An arginine on one of the target's β-strands sits in the middle of this binding site, with a proline, leucines and a tyrosine nearby and acidic side chains around the edges. The target is a bacterial DUF2325 domain-containing protein, and the binder is a nanobody. Every structure and outcome here comes from calculation, and no affinity has been measured.

Target: MSVVIVGGNDRMAGRYKDICSSYKCKSKVFTQMPADFENKIGKPDLVIVFTGTCSHKMLGGVKKHTEKSGTPVRHLHSSSASALKNLLSEYRS

Starting nanobody: QVQLVESGGGLVQAGGSLRLSCAASGSLSGVIARGWYRQAPGKQRELVAAILTGGEINYADSVKGRFTLSRDNAKNTVYLQMNSLKPEDTAVYYCNVYMTTQYWGQGTQVTVSS

Predicted structure:
């Protein structure tokens, strides 16, 4: 499963990647909006948005891209490691 | 292997309601989302509504407030309640299961007359 994470704390980006890897997920993490953000989201299996730590501009970019692509979007208020782990555990076989 | 069976389509007047059902058979282990897409003649297929594992629902802006997606896990079925139907909602509606790949139903026609 490939995931894109949007939002969260810059210092946690590596931790988010490690957590995803422990759940056998490939990940891209965007804690700040890069140039060409919508194209860089690509076509993951799931987009995870940390709404409490995501800029309004990034939220708009995710919505615009995923409405066109049909990519499922999951929203989490908390950007903690435990919130991400709980979410990813829903997809364990 | 996943097989999907849609039902509930038909002809309805504008302002009316329809309820679509999609029963799934086979293994849904690893499912990310279930829901409906639609395709009008000459247009690209578009997302209508999807329910993610864990219960969150994604709606297209064009249907928010009018359509409601729900599921019955015991029957392995998702439902789309379509209210306040408009002629613009006329399309073939496809049930979908989103995993690493996507599985599709045969489609059911919804026609909304003015």
């Amino acid at each position: 499963m490939s995931v894109v994470i949007v939002g969260g704390n810059d210092r946690m980006a590596g931790r988010y990647k490690d957590i995803c890897s422990s759940y056998k997920c490939k990940s891209k993490v965007f804690t700040q909006m890069p140039a060409d953000f919508e194209n860089k989201i690509g076509k993951p299996d799931l987009v995870i948005v940390f709404t409490g730590t995501c800029s309004h501009k990034m939220l708009g970019g995710v919505k615009k891209h995923t409405e066109k692509s049909g990519t499922p979007v999951r929203h989490l208020h908390s950007s903690s490691a435990s919130a991400l782990k709980n979410l990813l555990s829903e997809y364990r076989s | 292997q996943v097989q999907l069976v849609e039902s509930g389509g038909g002809l309805v007047q504008a302002g009316g309601s329809l309820r679509l059902s999609c029963a799934a058979s086979g293994s849904l282990s690893g499912v990310i989302a279930r829901g409906w897409y639609r395709q009008a003649p000459g247009k690209q297929r578009e997302l209508v509504a999807a329910i993610l594992t864990g219960g969150e629902i994604n709606y297209a802006d064009s249907v928010k407030g009018r359509f409601t997606l729900s599921r019955d896990n015991a029957k392995n079925t998702v439902y789309l309640q379509m209210n306040s139907l408009k002629p613009e909602d006329t399309a073939v509606y496809y049930c979908n299961v989103y995993m690493t790949t996507q599985y599709w139903g045969q489609g059911t026609q919804v026609t909304v007359s003015s």

Numbering is sequential along each chain, with no antibody scheme applied. At the outset, the nanobody's CDR2 lies along the target strand carrying that arginine, Arg74, while CDR1 and CDR3 meet the target around Asp45 and Pro72. Each step mutates the incumbent, meaning the best design so far, and is judged against it. Mutated residues always belong to the nanobody, and their contact partners to the target.

We begin with Gly54→Trp in CDR2, where the glycine only grazes Arg74 and Glu90. The mutation is predicted to strengthen binding and is carried forward. The tryptophan lies against Leu46, Arg74, Leu87, Glu90 and Tyr91, and hydrogen bonds to the Leu87 backbone. Its broad ring probably fills a largely hydrophobic hollow between strands and helix. Elsewhere, the nanobody's Gly30 backbone gains a hydrogen bond to the target's Tyr91, and its Tyr98 gains one to the target's Pro44 backbone.

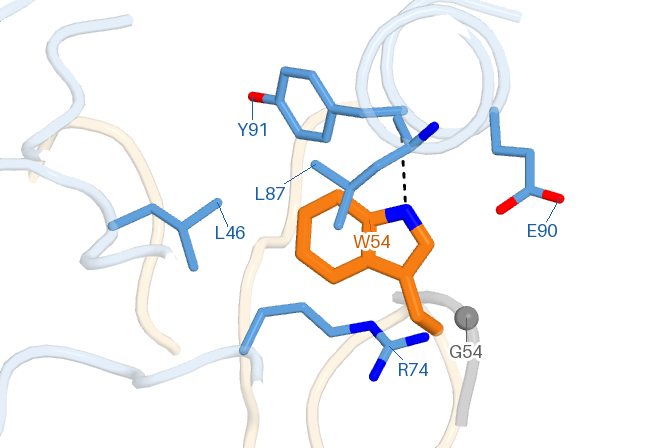
Gly54→Trp beside Leu46, Arg74, Leu87, Glu90 and Tyr91, with the old side chain in gray, the new one in orange and target residues in blue. Here and below, any dashes link polar atoms that lie close in one sampled model; the description keeps to bonds found in a majority of the models.

Leu52→Trp changes a CDR2 residue resting on Pro72 and Arg74. The calculation strongly disfavors it and finds no reliable binding arrangement, so leucine stays. There may simply be too little room for a double ring against the strand.

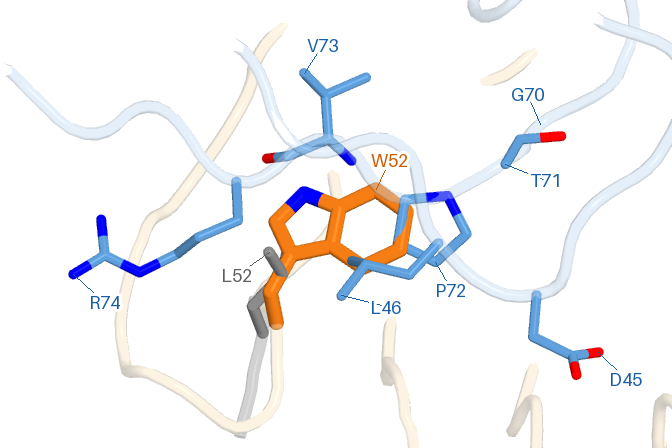
Leu52→Trp, overlaid on the earlier pose, near Pro72, Val73 and Arg74.

Trp54→Lys replaces the ring lodged among Leu46, Arg74, Leu87, Glu90 and Tyr91. Predicted affinity decreases, and the incumbent stands. Lysine touches only Glu90, without a salt bridge, and the bond from the nanobody's Gly30 disappears. A slim, charged chain is presumably a poor filler for this hollow.

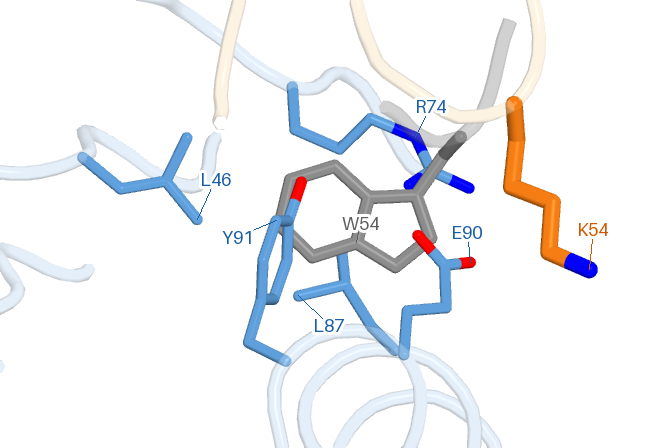
Trp54→Lys with Leu46, Arg74, Leu87, Glu90 and Tyr91.

In CDR3, Thr100→Gly removes a side chain that just brushes Asp45. The modelled interface deteriorates sharply, leaving no dependable pose, and the mutation is dropped. So faint a contact cannot explain this, though glycine might make the loop too flexible.

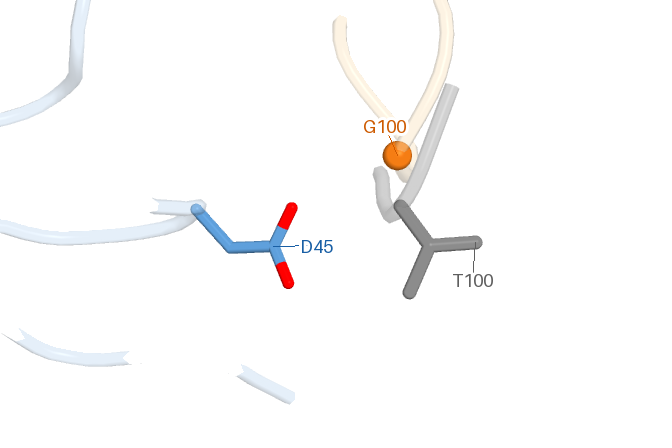
Thr100→Gly next to Asp45.

Tyr98→Arg, also in CDR3, exchanges a ring that contacts Asp45, Thr71 and Pro72 and hydrogen bonds to the Pro44 backbone. The calculation favors this mutant, which becomes the incumbent. Arginine keeps the Pro72 contact and bonds to the Gly70 backbone instead, while the nanobody's Ile32 regains a contact with Leu46 that it had at the start. A long hydrogen-bond donor seems to suit the exposed backbone of this target loop. No salt bridge to Asp45 appears.

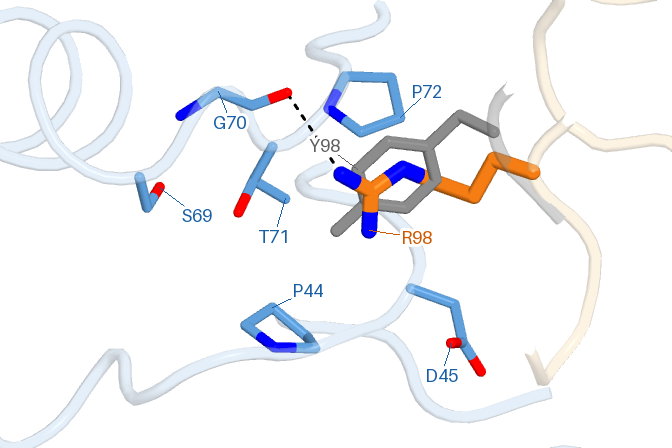
Tyr98→Arg among Pro44, Asp45, Gly70, Thr71 and Pro72.

Trp54→Tyr puts a different aromatic in place of the ring that reaches Leu46 and Leu87 and bonds to the latter's backbone. This is predicted to diminish binding greatly, so tryptophan remains. Tyrosine touches Arg74, Glu90 and Tyr91 and hydrogen bonds to Arg74, but it misses both leucines, and the nanobody's Gly30 loses its bond. Being aromatic is apparently not enough without tryptophan's shape and ring NH.

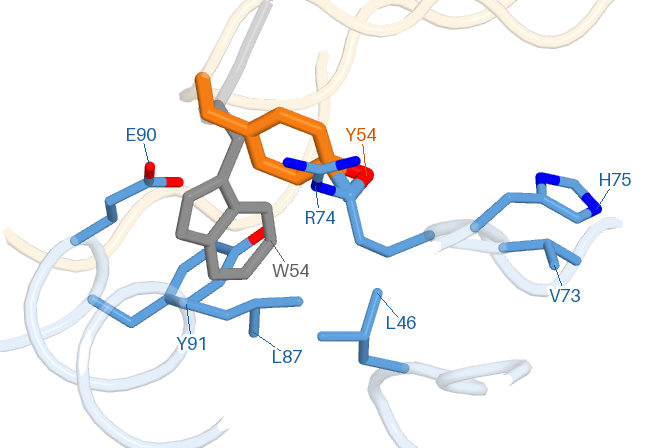
Trp54→Tyr with Leu46, Arg74, Leu87, Glu90 and Tyr91.

Leu52→Ala trims the side chain covering Pro72 and Arg74. Predicted affinity decreases steeply, no credible complex emerges, and leucine is kept. Together with the tryptophan result, this suggests that the spot needs a medium-sized hydrophobic group.

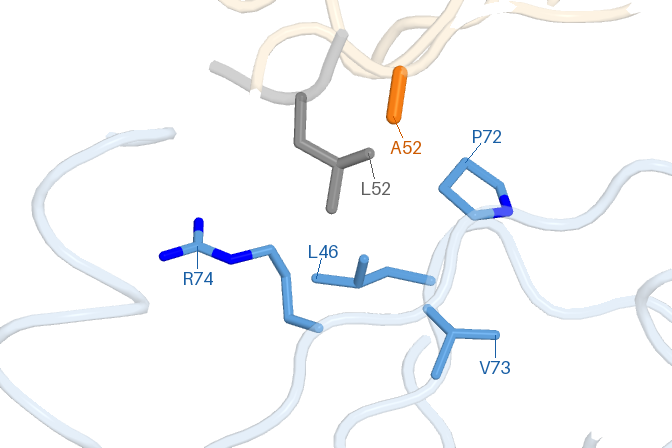
Leu52→Ala near Leu46, Pro72, Val73 and Arg74.

Gly30→Arg adds a side chain in CDR1, where the glycine's backbone hydrogen bonds to Tyr91. The modelled interface improves, and this design takes over as incumbent. The arginine leans against Tyr91, and the backbone bond is no longer seen. Covering more of the tyrosine may be the benefit, although nothing here shows that the charge is needed.

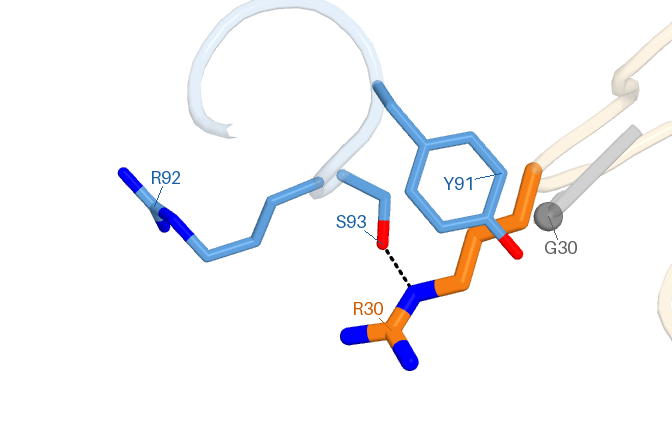
Gly30→Arg beside Tyr91, Arg92 and Ser93.

Glu56→Asp shortens a CDR2 residue that forms a salt bridge with Arg74 and hydrogen bonds to both the backbone and side chain of His75. It is predicted to weaken binding substantially and is discarded. Aspartate keeps the salt bridge but loses His75 entirely, and a new bond from the nanobody's Arg30 backbone to Tyr91 does not compensate. Glutamate's extra methylene probably lets it reach both partners at once.

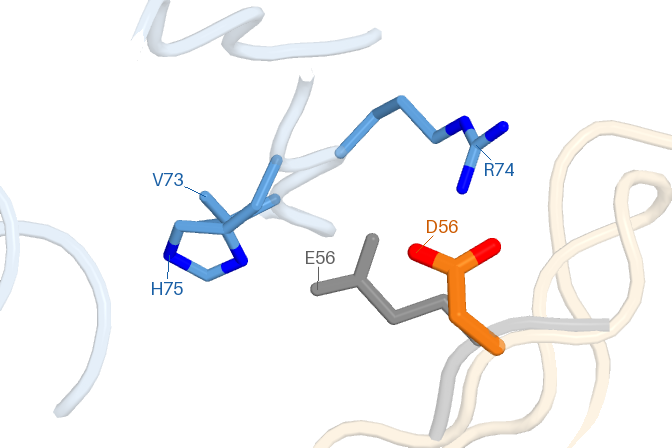
Glu56→Asp alongside Val73, Arg74 and His75.

Trp54→Gly restores the original residue in place of the ring spanning Leu46, Arg74, Leu87, Glu90 and Tyr91. The reversion is disfavored by the calculation and is not kept. Glycine again only skims Arg74 and Glu90, and the nanobody's Arg30 moves from Tyr91 to Ser93. Filling the hollow evidently still matters, though the contacts do not explain why tyrosine costs more than having no side chain.

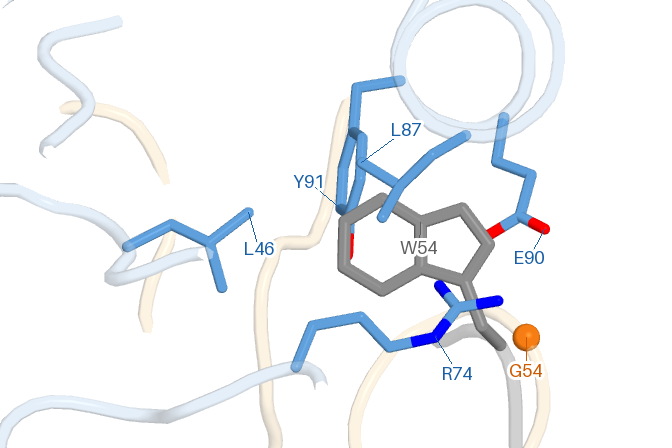
Trp54→Gly with Leu46, Arg74, Leu87, Glu90 and Tyr91.

Ala33→Ser adds a hydroxyl to a small CDR1 residue touching Pro72. Predicted affinity is essentially unchanged, so the incumbent keeps alanine. Serine makes the same contact and no hydrogen bond to the target, which suggests that either small residue fits.

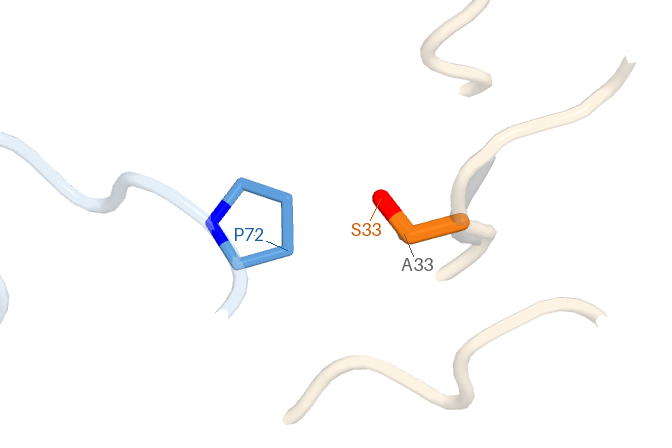
Ala33→Ser against Pro72.

Asn58→Asp alters the CDR2 residue that hydrogen bonds to the Val73 backbone. The calculation heavily disfavors it and cannot place the nanobody with confidence, so asparagine stays. Its amide likely donates to a backbone carbonyl, which aspartate's similarly shaped carboxylate would instead repel.

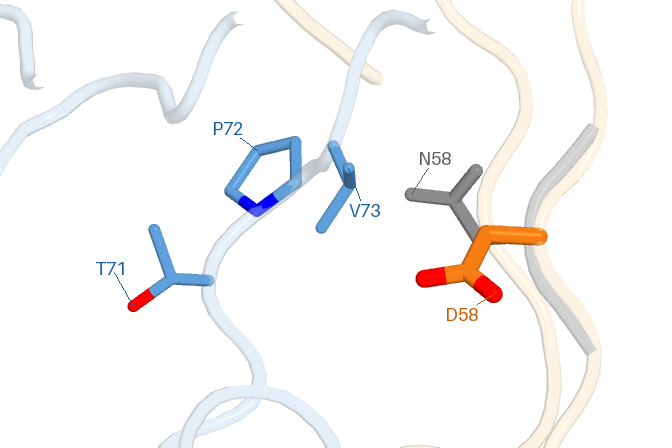
Asn58→Asp, overlaid on the earlier pose, near Thr71, Pro72 and Val73.

Arg34→Met changes a CDR1 residue with no lasting contact with the target. The modelled interface is about as good as before, and the mutation is not adopted. Methionine also stays clear of the target, which probably explains the indifference despite small contact gains elsewhere.

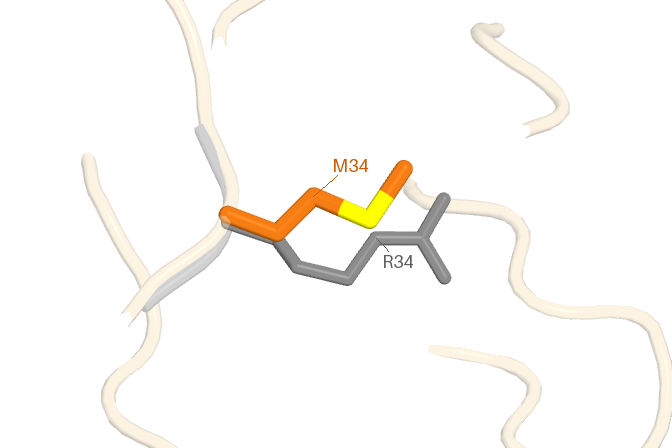
Arg34→Met, with no target residue close enough to draw.

Thr101→Arg places a positive charge in CDR3, where threonine has no consistent target partner. Predicted binding holds level, and threonine is retained. The arginine finds no partner either, so its charge appears to add little.

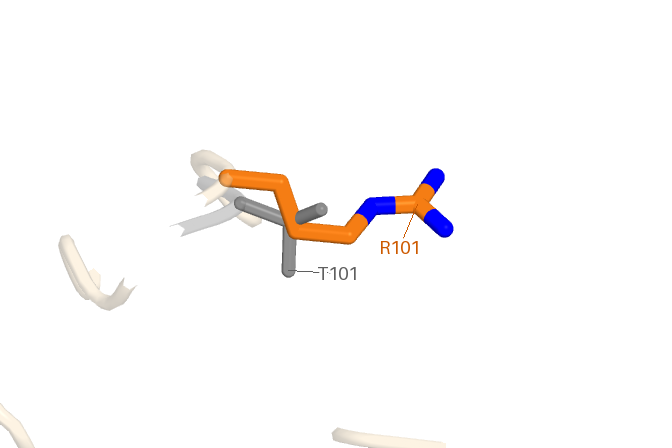
Thr101→Arg, with no target residue within drawing range.

Arg98→Val swaps the side chain that touches Pro72 and bonds to the Gly70 backbone for a short, branched one. Predicted affinity decreases drastically, without a trustworthy pose, and arginine stays. Valine presumably lacks the reach, and its side chain cannot form a hydrogen bond.

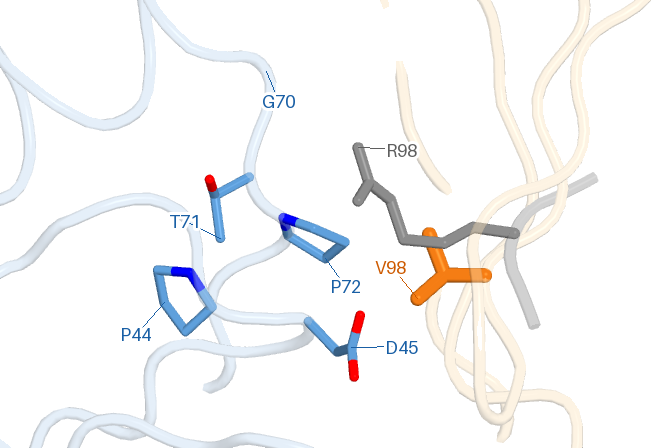
Arg98→Val among Pro44, Asp45, Gly70, Thr71 and Pro72.

Arg98→Gln offers a neutral amide in place of the same link to Gly70 and Pro72. It is predicted to weaken binding severely and is set aside. The nanobody shifts position, with glutamine now hydrogen bonding to Arg74 and Tyr91. The nanobody's Ile32 trades Met1 and Asp45 for Pro72, and its Arg30 leaves Tyr91. A shorter, uncharged donor seems unable to hold the original arrangement.

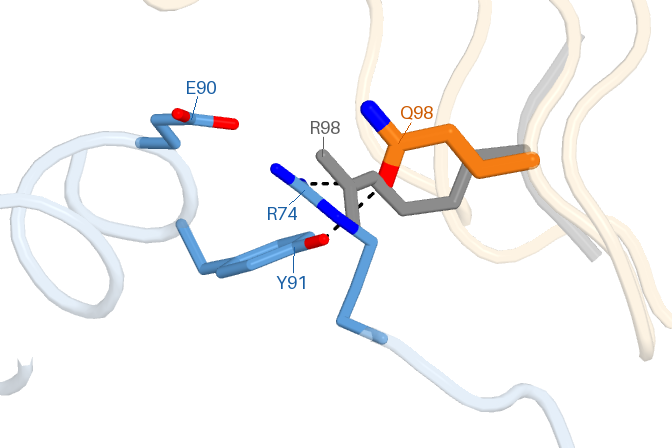
Arg98→Gln, with the old binder overlaid on the new pose, near Arg74, Glu90 and Tyr91.

The best design overall therefore carries Gly30→Arg, Gly54→Trp and Tyr98→Arg. Its interface is modelled with confidence, and the calculation favors it by a wide margin over the starting nanobody.

Final nanobody: QVQLVESGGGLVQAGGSLRLSCAASGSLSRVIARGWYRQAPGKQRELVAAILTWGEINYADSVKGRFTLSRDNAKNTVYLQMNSLKPEDTAVYYCNVRMTTQYWGQGTQVTVSS

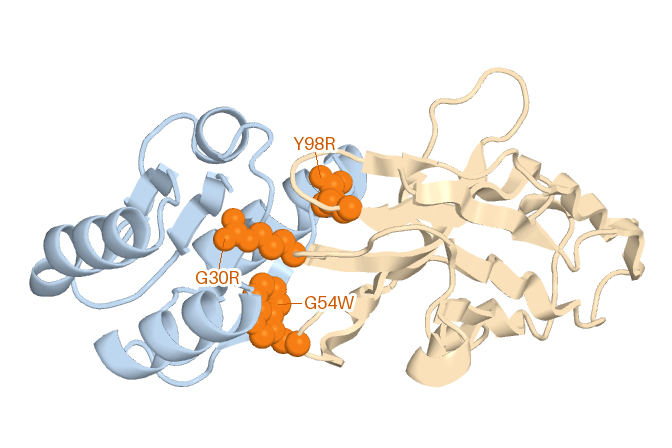
The whole final complex, with the target in pale blue, the nanobody in pale orange and the side chains that differ from the start as orange spheres.

For this target, the predictions favor a CDR2 closely matched to the Arg74 strand and the neighboring helix. That means tryptophan at binder position 54 for the hollow lined by Leu46, Leu87 and Tyr91, and leucine at 52 over Pro72 and Arg74. It also means glutamate at 56, long enough to reach both Arg74 and His75, and asparagine at 58 for the Val73 backbone.

Around that core, they favor arginine at 98 for the Gly70 loop, arginine over glycine at 30 against Tyr91, and threonine over glycine at 100. Alanine or serine serves at 33, and positions 34 and 101 tolerate the mutations tried. The nanobody's Ile32, Tyr37 and Asp61 also engage the target but remain untested.

The changes they argue against are a much larger or smaller residue at 52, glycine, lysine or tyrosine at 54, aspartate at 56 or 58, and valine or glutamine at 98. Even conservative swaps are costly in these models when they give up the reach or the hydrogen-bond donor that the target appears to need.